The nanobody covered a surface of the DUF503 domain-containing protein from Bacillota where a helix lies beside a strand, presenting hydrophobic side chains bordered by asparagines and acidic residues. All structures and binding effects described here came from computation and remain to be tested in the laboratory.

Target sequence: MFVGVCTLELYIFHAYSLKDKRQVIKSIIDRLKSRYNISVAEVGQNDVWNKSEIGISCVSNSKSQINEVFNKIVDFIDNDERVEITNMEMEIW

Starting nanobody sequence: QLQLVESGGGLVQAGGSMRLSCAASRNSKNLVRGWHRQAPGKQRELVAKISSDGTDYADSVKGRFTISRDNTKNTVYLQMNSLKVEDTAVYYCAAYWQGLSREYWGQGTQVTVSS

Predicted complex (target, then binder):
């Protein structure tokens, strides 16, 4: 059994309040949950209106499946014009 | 939206030198940066890469090409010395998050080595 853990740092364009940022982040989190069998939440920068830290975990019996899911998630977020990935870290336990 | 923009290509005589540049819209210690090339009728091949773990080169360019980075400009360079006609190709800047295979590519720059 393998557990993938991924941390994404995001910059949010055109956010002028915490409410603006949280609407964007909630939208991304909800869309990720609907597409992938993952656990996901904002885990840092919660009170910063133009930045967010997103934590993601994925369980599988295949390391390559975990890599595939995280590659798809990065591609999904890359196609969202409201945000930019500024950093990414991944581990498989 | 990681964007990569190459510059510095062109025509050079065999034995000459050329420096390619690749500016990125973002830099991170967790990005692997590199250069690939594709000669006419050939598959795209790795030339050089640089990461927090160091540098790596294709055997065909070792000792002639040097990859380096300037983190203050988010820019990676490929210094190409002792150029040969077989180095003629479109050179592509590439990046990917360390541990993932999702690749980001520039548009490419033509390098032509004439004898």

Residues were numbered sequentially along each chain, not by an antibody scheme. In the starting model, the binder's CDR1 loop met the target strand around Thr86 to Met88, while CDR3 spanned that strand and the helix from Phe70 to Asp78. Each round edited the parent sequence, meaning the best design up to that point, and was judged against it.

Round 1 tested W97Y in CDR3, where tryptophan lay against target Ile85, Asn87 and Met88. The edit was strongly disfavored by the calculation, and the variant could not be placed reliably on the target. Tyrosine's smaller, more polar ring probably covered the strand less well than the indole.

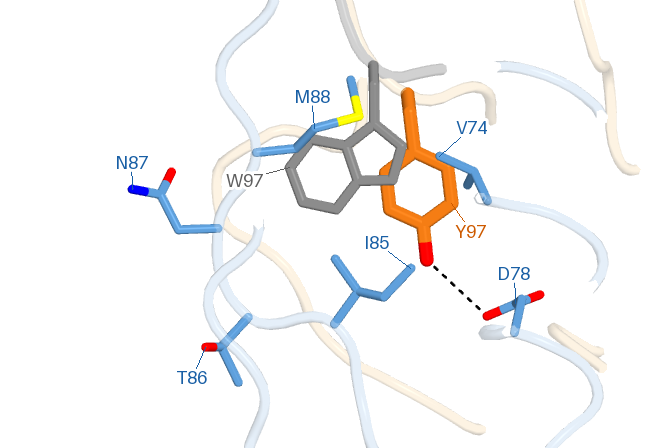
W97Y is shown with target Val74, Asp78, Ile85, Asn87 and Met88, with the old side chain gray, the new one orange and target residues blue. The close-ups each come from a single predicted structure, whose polar contacts are dashed; only those that persist from model to model count as bonds in the text.

Round 2 combined S28T/L100Y. Ser28 in CDR1 had hydrogen-bonded to target Asn87, and Leu100 in CDR3 had nestled among target Phe70, Asn71, Val74, Met88 and Met90. Computed binding went down sharply, leaving no dependable model of the complex. A bulky phenol may have suited that largely nonpolar patch poorly, but either edit could have been responsible.

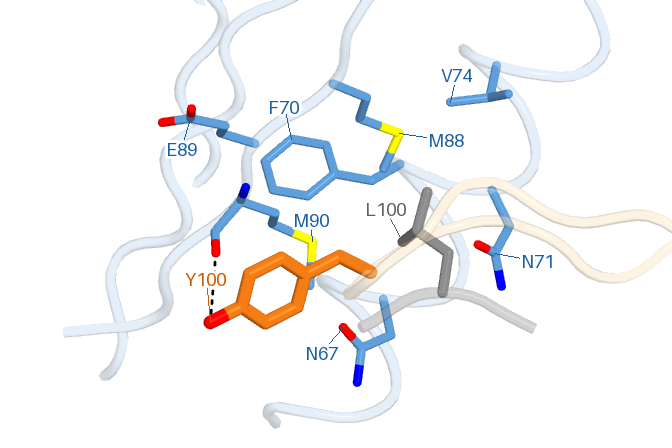
L100Y is shown with target Phe70, Asn71, Val74, Met88 and Met90.

Round 3 applied S28T alone to the serine that bonded with target Asn87. This was predicted to impair binding severely, and the new contacts were uncertain. Threonine keeps the hydroxyl, so its branch next to the backbone may have disturbed the loop. The loss in round 2 therefore could not be pinned on L100Y.

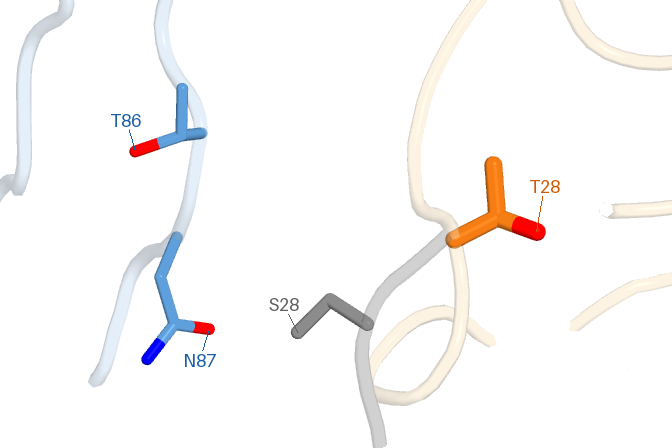
S28T is overlaid on the parent's pose beside target Thr86 and Asn87.

In round 4, L100H replaced the leucine lying between target Phe70 and Val74 on the helix and Met88 and Met90 on the strand. Predicted binding was greatly diminished, and no trustworthy arrangement emerged. Burying a polar imidazole among these hydrophobic side chains was probably costly.

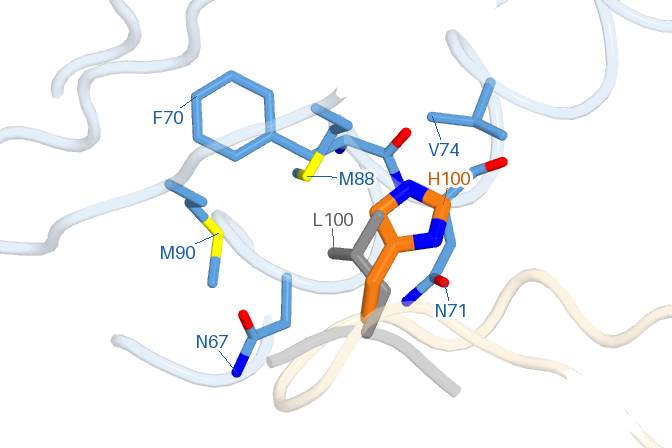
L100H is overlaid on the parent's pose among target Phe70, Val74, Met88 and Met90.

Round 5 introduced R26F/W97F, changing the CDR1 arginine that rested on target Thr86 and the tryptophan over target Ile85, Asn87 and Met88. The calculation heavily disfavored the pair and left its placement unresolved. Loss of the positive charge, shrinkage of the aromatic surface or both could have contributed.

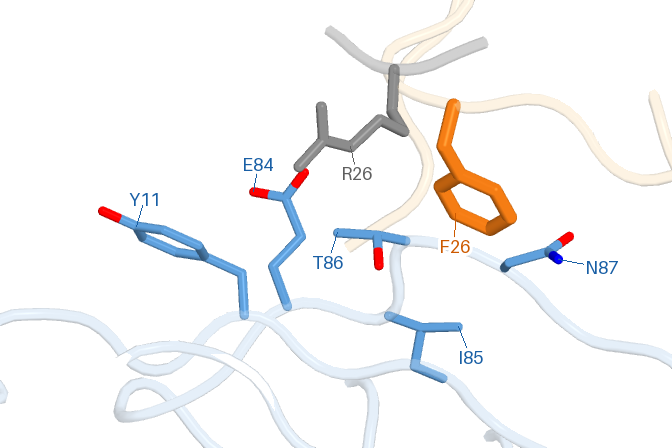
R26F appears with target Tyr11, Glu84, Ile85, Thr86 and Asn87.

Round 6 made G99P at a CDR3 glycine that only grazed target Asn67 and Met90. Computed binding fell steeply, with no reliable bound geometry. Because glycine had little contact to lose, a plausible cause was that proline restricted the backbone that positioned the binder's neighboring Leu100.

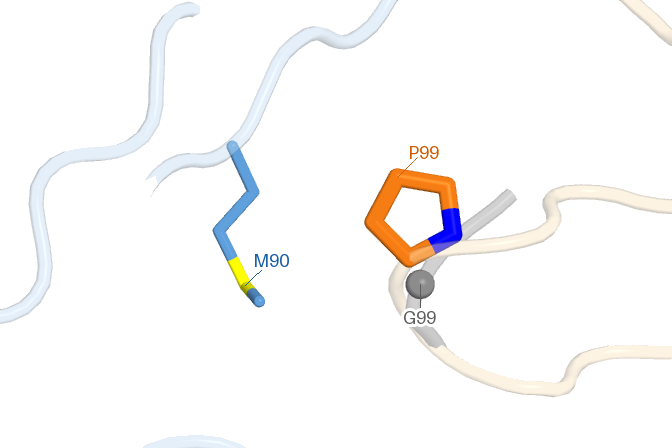
G99P appears beside target Met90.

Round 7 paired two CDR3 edits, W97M/Y104R. Trp97 had covered the target strand at Ile85, Asn87 and Met88, while Tyr104 had leaned on target Asp78 and hydrogen-bonded to it. Together the edits were predicted to diminish binding greatly. The contacts could not be established, although flexible methionine may have been a poor substitute for a broad, flat ring, and the arginine may have added to the loss.

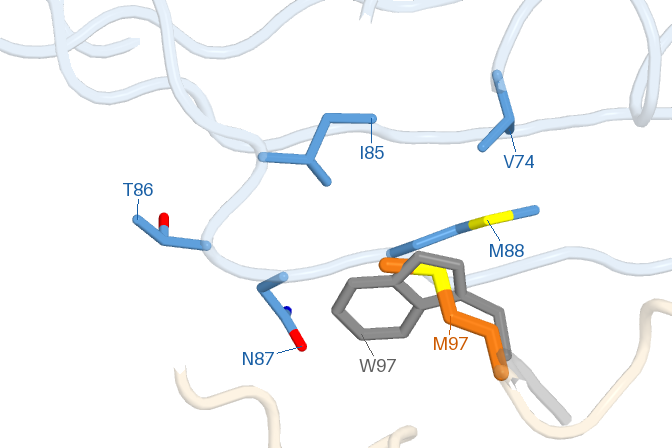
W97M is drawn with target Val74 and Ile85 through Met88.

Round 8 tried S28I/R33M in CDR1, replacing the serine bonded to target Asn87 and an arginine with no persistent target contact. The variant was disfavored by the calculation, and its position on the target was uncertain. Isoleucine branches next to the backbone as threonine does and might have strained the loop similarly, but its effect was not isolated.

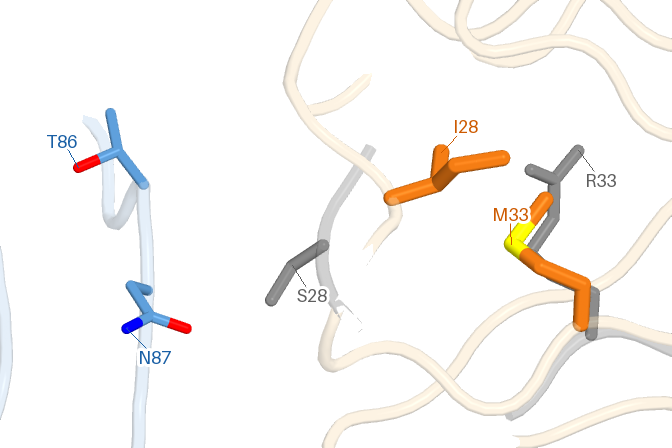
S28I/R33M is drawn with target Thr86 and Asn87.

In round 9, K29H/N30T altered adjacent CDR1 residues. Lys29 had only brushed target Glu89, whereas Asn30 had hydrogen-bonded to target Asn87 and the backbone of Met88. Computed binding dropped a long way, and no credible complex was obtained. Threonine probably could not reproduce the bonding of the asparagine amide, though removing lysine near an acidic residue may also have mattered.

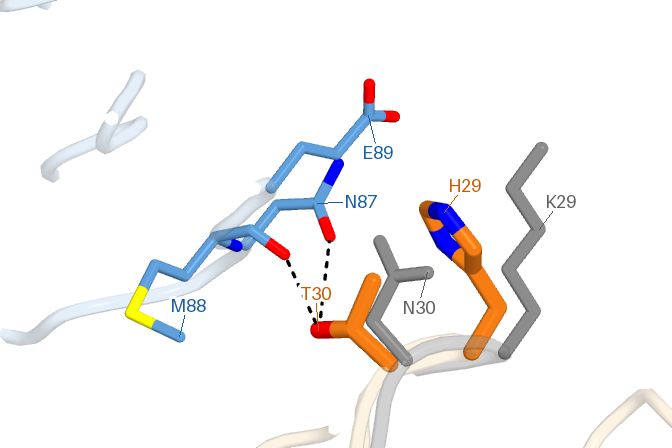
K29H/N30T is shown with target Asn87, Met88 and Glu89.

Round 10 examined Y104R by itself, at the tyrosine that contacted target Asp78 through packing and a hydrogen bond. The edit was predicted to impair binding, and the arginine's contacts could not be assigned. An opposite charge near the aspartate apparently did not make up for the shape and bonding geometry of the phenol.

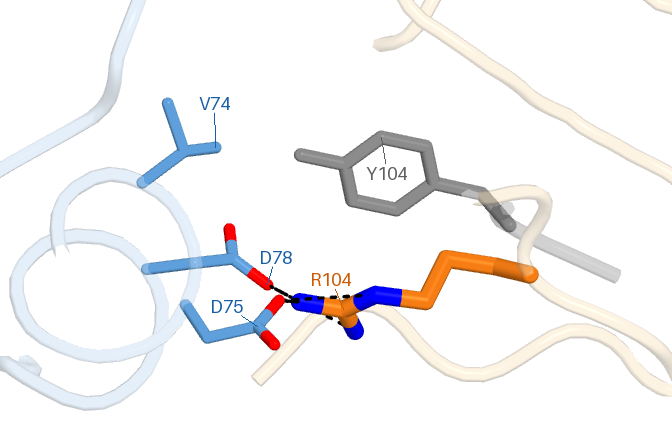
Y104R is shown with target Val74, Asp75 and Asp78.

Round 11 introduced R33M/Y96R at positions in CDR1 and CDR3 where neither original residue held a lasting contact with the target. The pair was predicted to improve binding, and both edits entered the parent sequence. Neither Met33 nor Arg96 engaged the target consistently, so direct contacts did not explain the gain. An effect on loop conformation was possible, but neither edit could be credited alone.

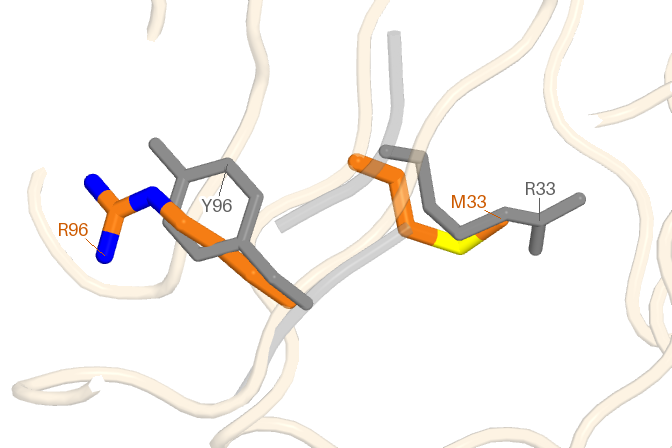
R33M/Y96R is shown with no target residue near enough to draw.

Round 12 made N30D in the new parent sequence, at the asparagine bonded to target Asn87 and the Met88 backbone. The calculation strongly disfavored it and gave no dependable placement. Aspartate is nearly the same size, but its side chain cannot donate a hydrogen bond and brings negative charge near target Glu89. Either difference could explain the result.

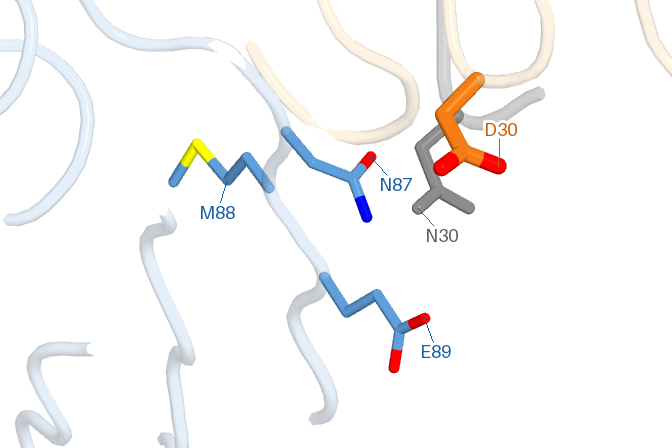
N30D appears with target Asn87, Met88 and Glu89.

Round 13 tested N30W/L100M, changing the same strand-bonding asparagine and the leucine seated among target Phe70, Val74, Met88 and Met90. A large fall in computed binding followed, with the interface left undefined. Tryptophan was probably too bulky to stand in for the small amide, and the separate effect of methionine remained unknown.

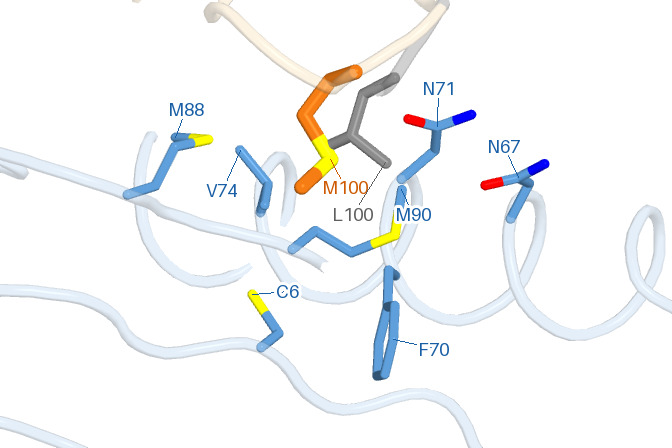
L100M appears with target Cys6, Phe70, Val74, Met88 and Met90.

Round 14 applied S28M. In the current parent sequence, Ser28 only skimmed target Thr86 and no longer showed its bond to Asn87. Computed binding went up, and the edit was carried forward. Met28 made no stable target contact, but the binder's framework residue Gln1 gained hydrogen bonds to the backbones of target Asp78 and Val83. The benefit thus seemed indirect, perhaps because an unbranched side chain let CDR1 and the nearby N-terminus settle differently. Threonine and isoleucine had been tested on the earlier parent, so branching was not the only difference.

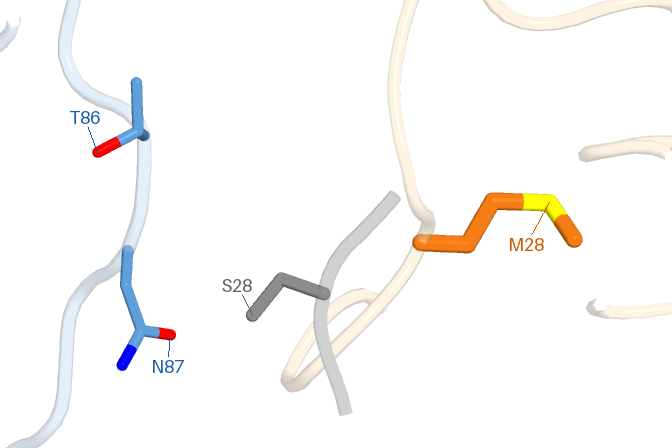
S28M is drawn beside target Thr86 and Asn87.

Round 15 combined R26Y/Q98W. By this stage Arg26 formed a salt bridge with target Glu84, hydrogen-bonded to the Ile85 backbone and rested on Thr86, while Gln98 in CDR3 made only glancing contact with target Met88 and Met90. The edits were predicted to impair binding markedly, and no reliable complex resulted. Tyrosine could not supply the salt bridge, and tryptophan may have crowded CDR3.

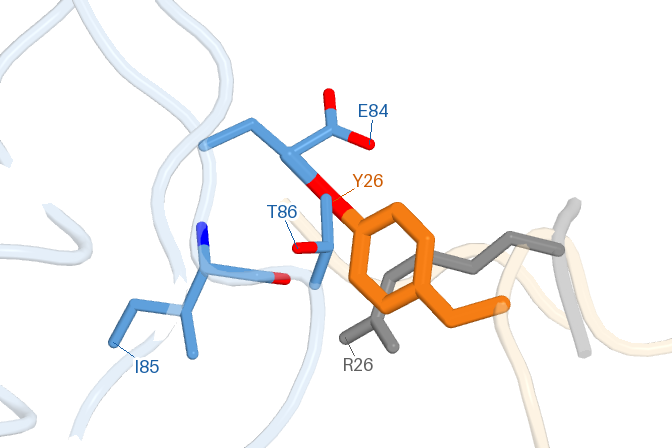
R26Y is drawn with target Glu84, Ile85 and Thr86.

In round 16, W97F/L100F replaced the tryptophan over target Ile85, Asn87 and Met88 and the leucine against target Phe70, Asn71, Val74, Met88 and Met90. Computed binding went down substantially. Phe97 kept the earlier contacts and added target Thr86, while Phe100 reached target Cys6 and Glu89 but left Asn71. Binder Arg26 and Lys29 also came to rest on target Tyr11 and Asn87, respectively. However, hydrogen bonds were lost from binder Gln1 and Arg26 to the backbones of target Val83 and Ile85, and from the binder's Arg102 backbone to target Asn71. The rings may have shifted the binder, gaining packing at the expense of polar alignment.

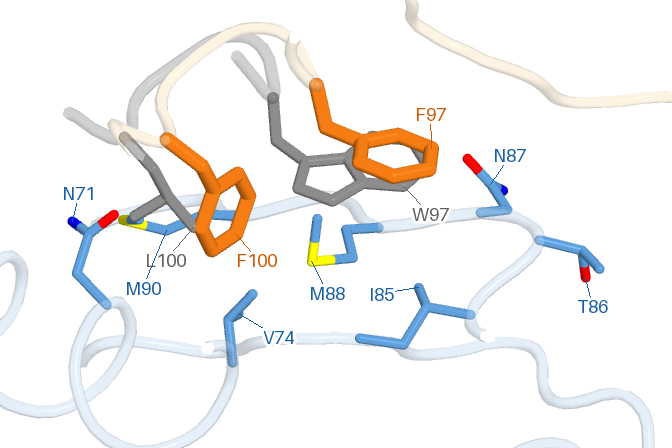
W97F/L100F is shown with target Asn71, Val74, Ile85, Asn87, Met88 and Met90.

Round 17 tested R26M at the arginine that engaged target Glu84, Ile85 and Thr86. The edit was predicted to diminish binding. Methionine still lay against target Glu84 and Thr86, but the salt bridge and the bond to the Ile85 backbone disappeared, as did the bonds from binder Gln1 to target Asp78 and Val83. A long side chain alone appeared insufficient without arginine's charged, hydrogen-bonding tip.

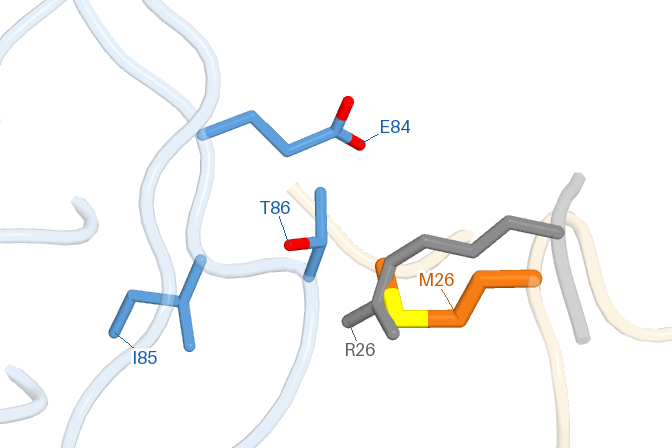
R26M is shown with target Glu84, Ile85 and Thr86.

The best design overall was the round 14 variant, which carried S28M/R33M/Y96R. The calculation strongly favored it over the starting nanobody, although its interface was predicted with only moderate confidence.

Final nanobody sequence: QLQLVESGGGLVQAGGSMRLSCAASRNMKNLVMGWHRQAPGKQRELVAKISSDGTDYADSVKGRFTISRDNTKNTVYLQMNSLKVEDTAVYYCAARWQGLSREYWGQGTQVTVSS

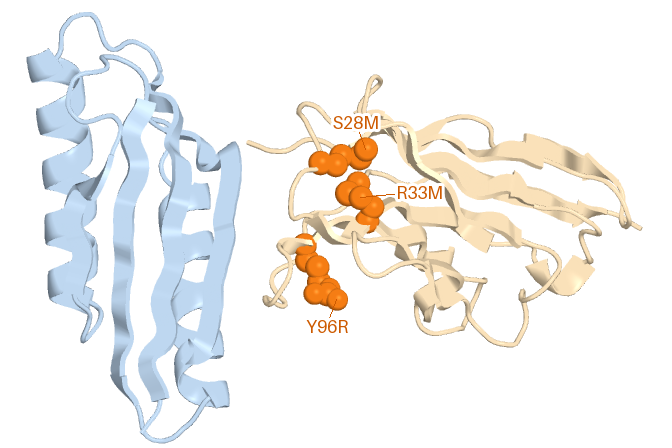
The final complex is shown with the target pale blue, the binder pale orange and the side chains of S28M/R33M/Y96R as orange spheres.

Taken together, the predictions favored a hydrophobic center with a closely matched polar rim. At the center, they preferred the broad indole of binder Trp97 over the target strand and the aliphatic Leu100 between helix and strand. Along the strand, they favored a neutral amide at binder position 30 for target Asn87 and the Met88 backbone, and arginine at position 26 for target Glu84 and the Ile85 backbone. On the helix, binder Tyr104 was preferred to arginine against target Asp78. Binder Ser101 and Arg102 bonded to target Asn71, Arg102 formed salt bridges with target Asp75 and Asp78, and binder Gln1 reached the backbones of target Asp78, Asp80 and Val83, although these binder positions were never varied.

The calculations argued against smaller side chains at binder position 97, histidine at 100, aspartate at 30, proline at 99 and, at least in the starting background, branching next to the backbone at 28. They favored keeping the main contact residues intact and editing nearby positions that had little direct contact with the target.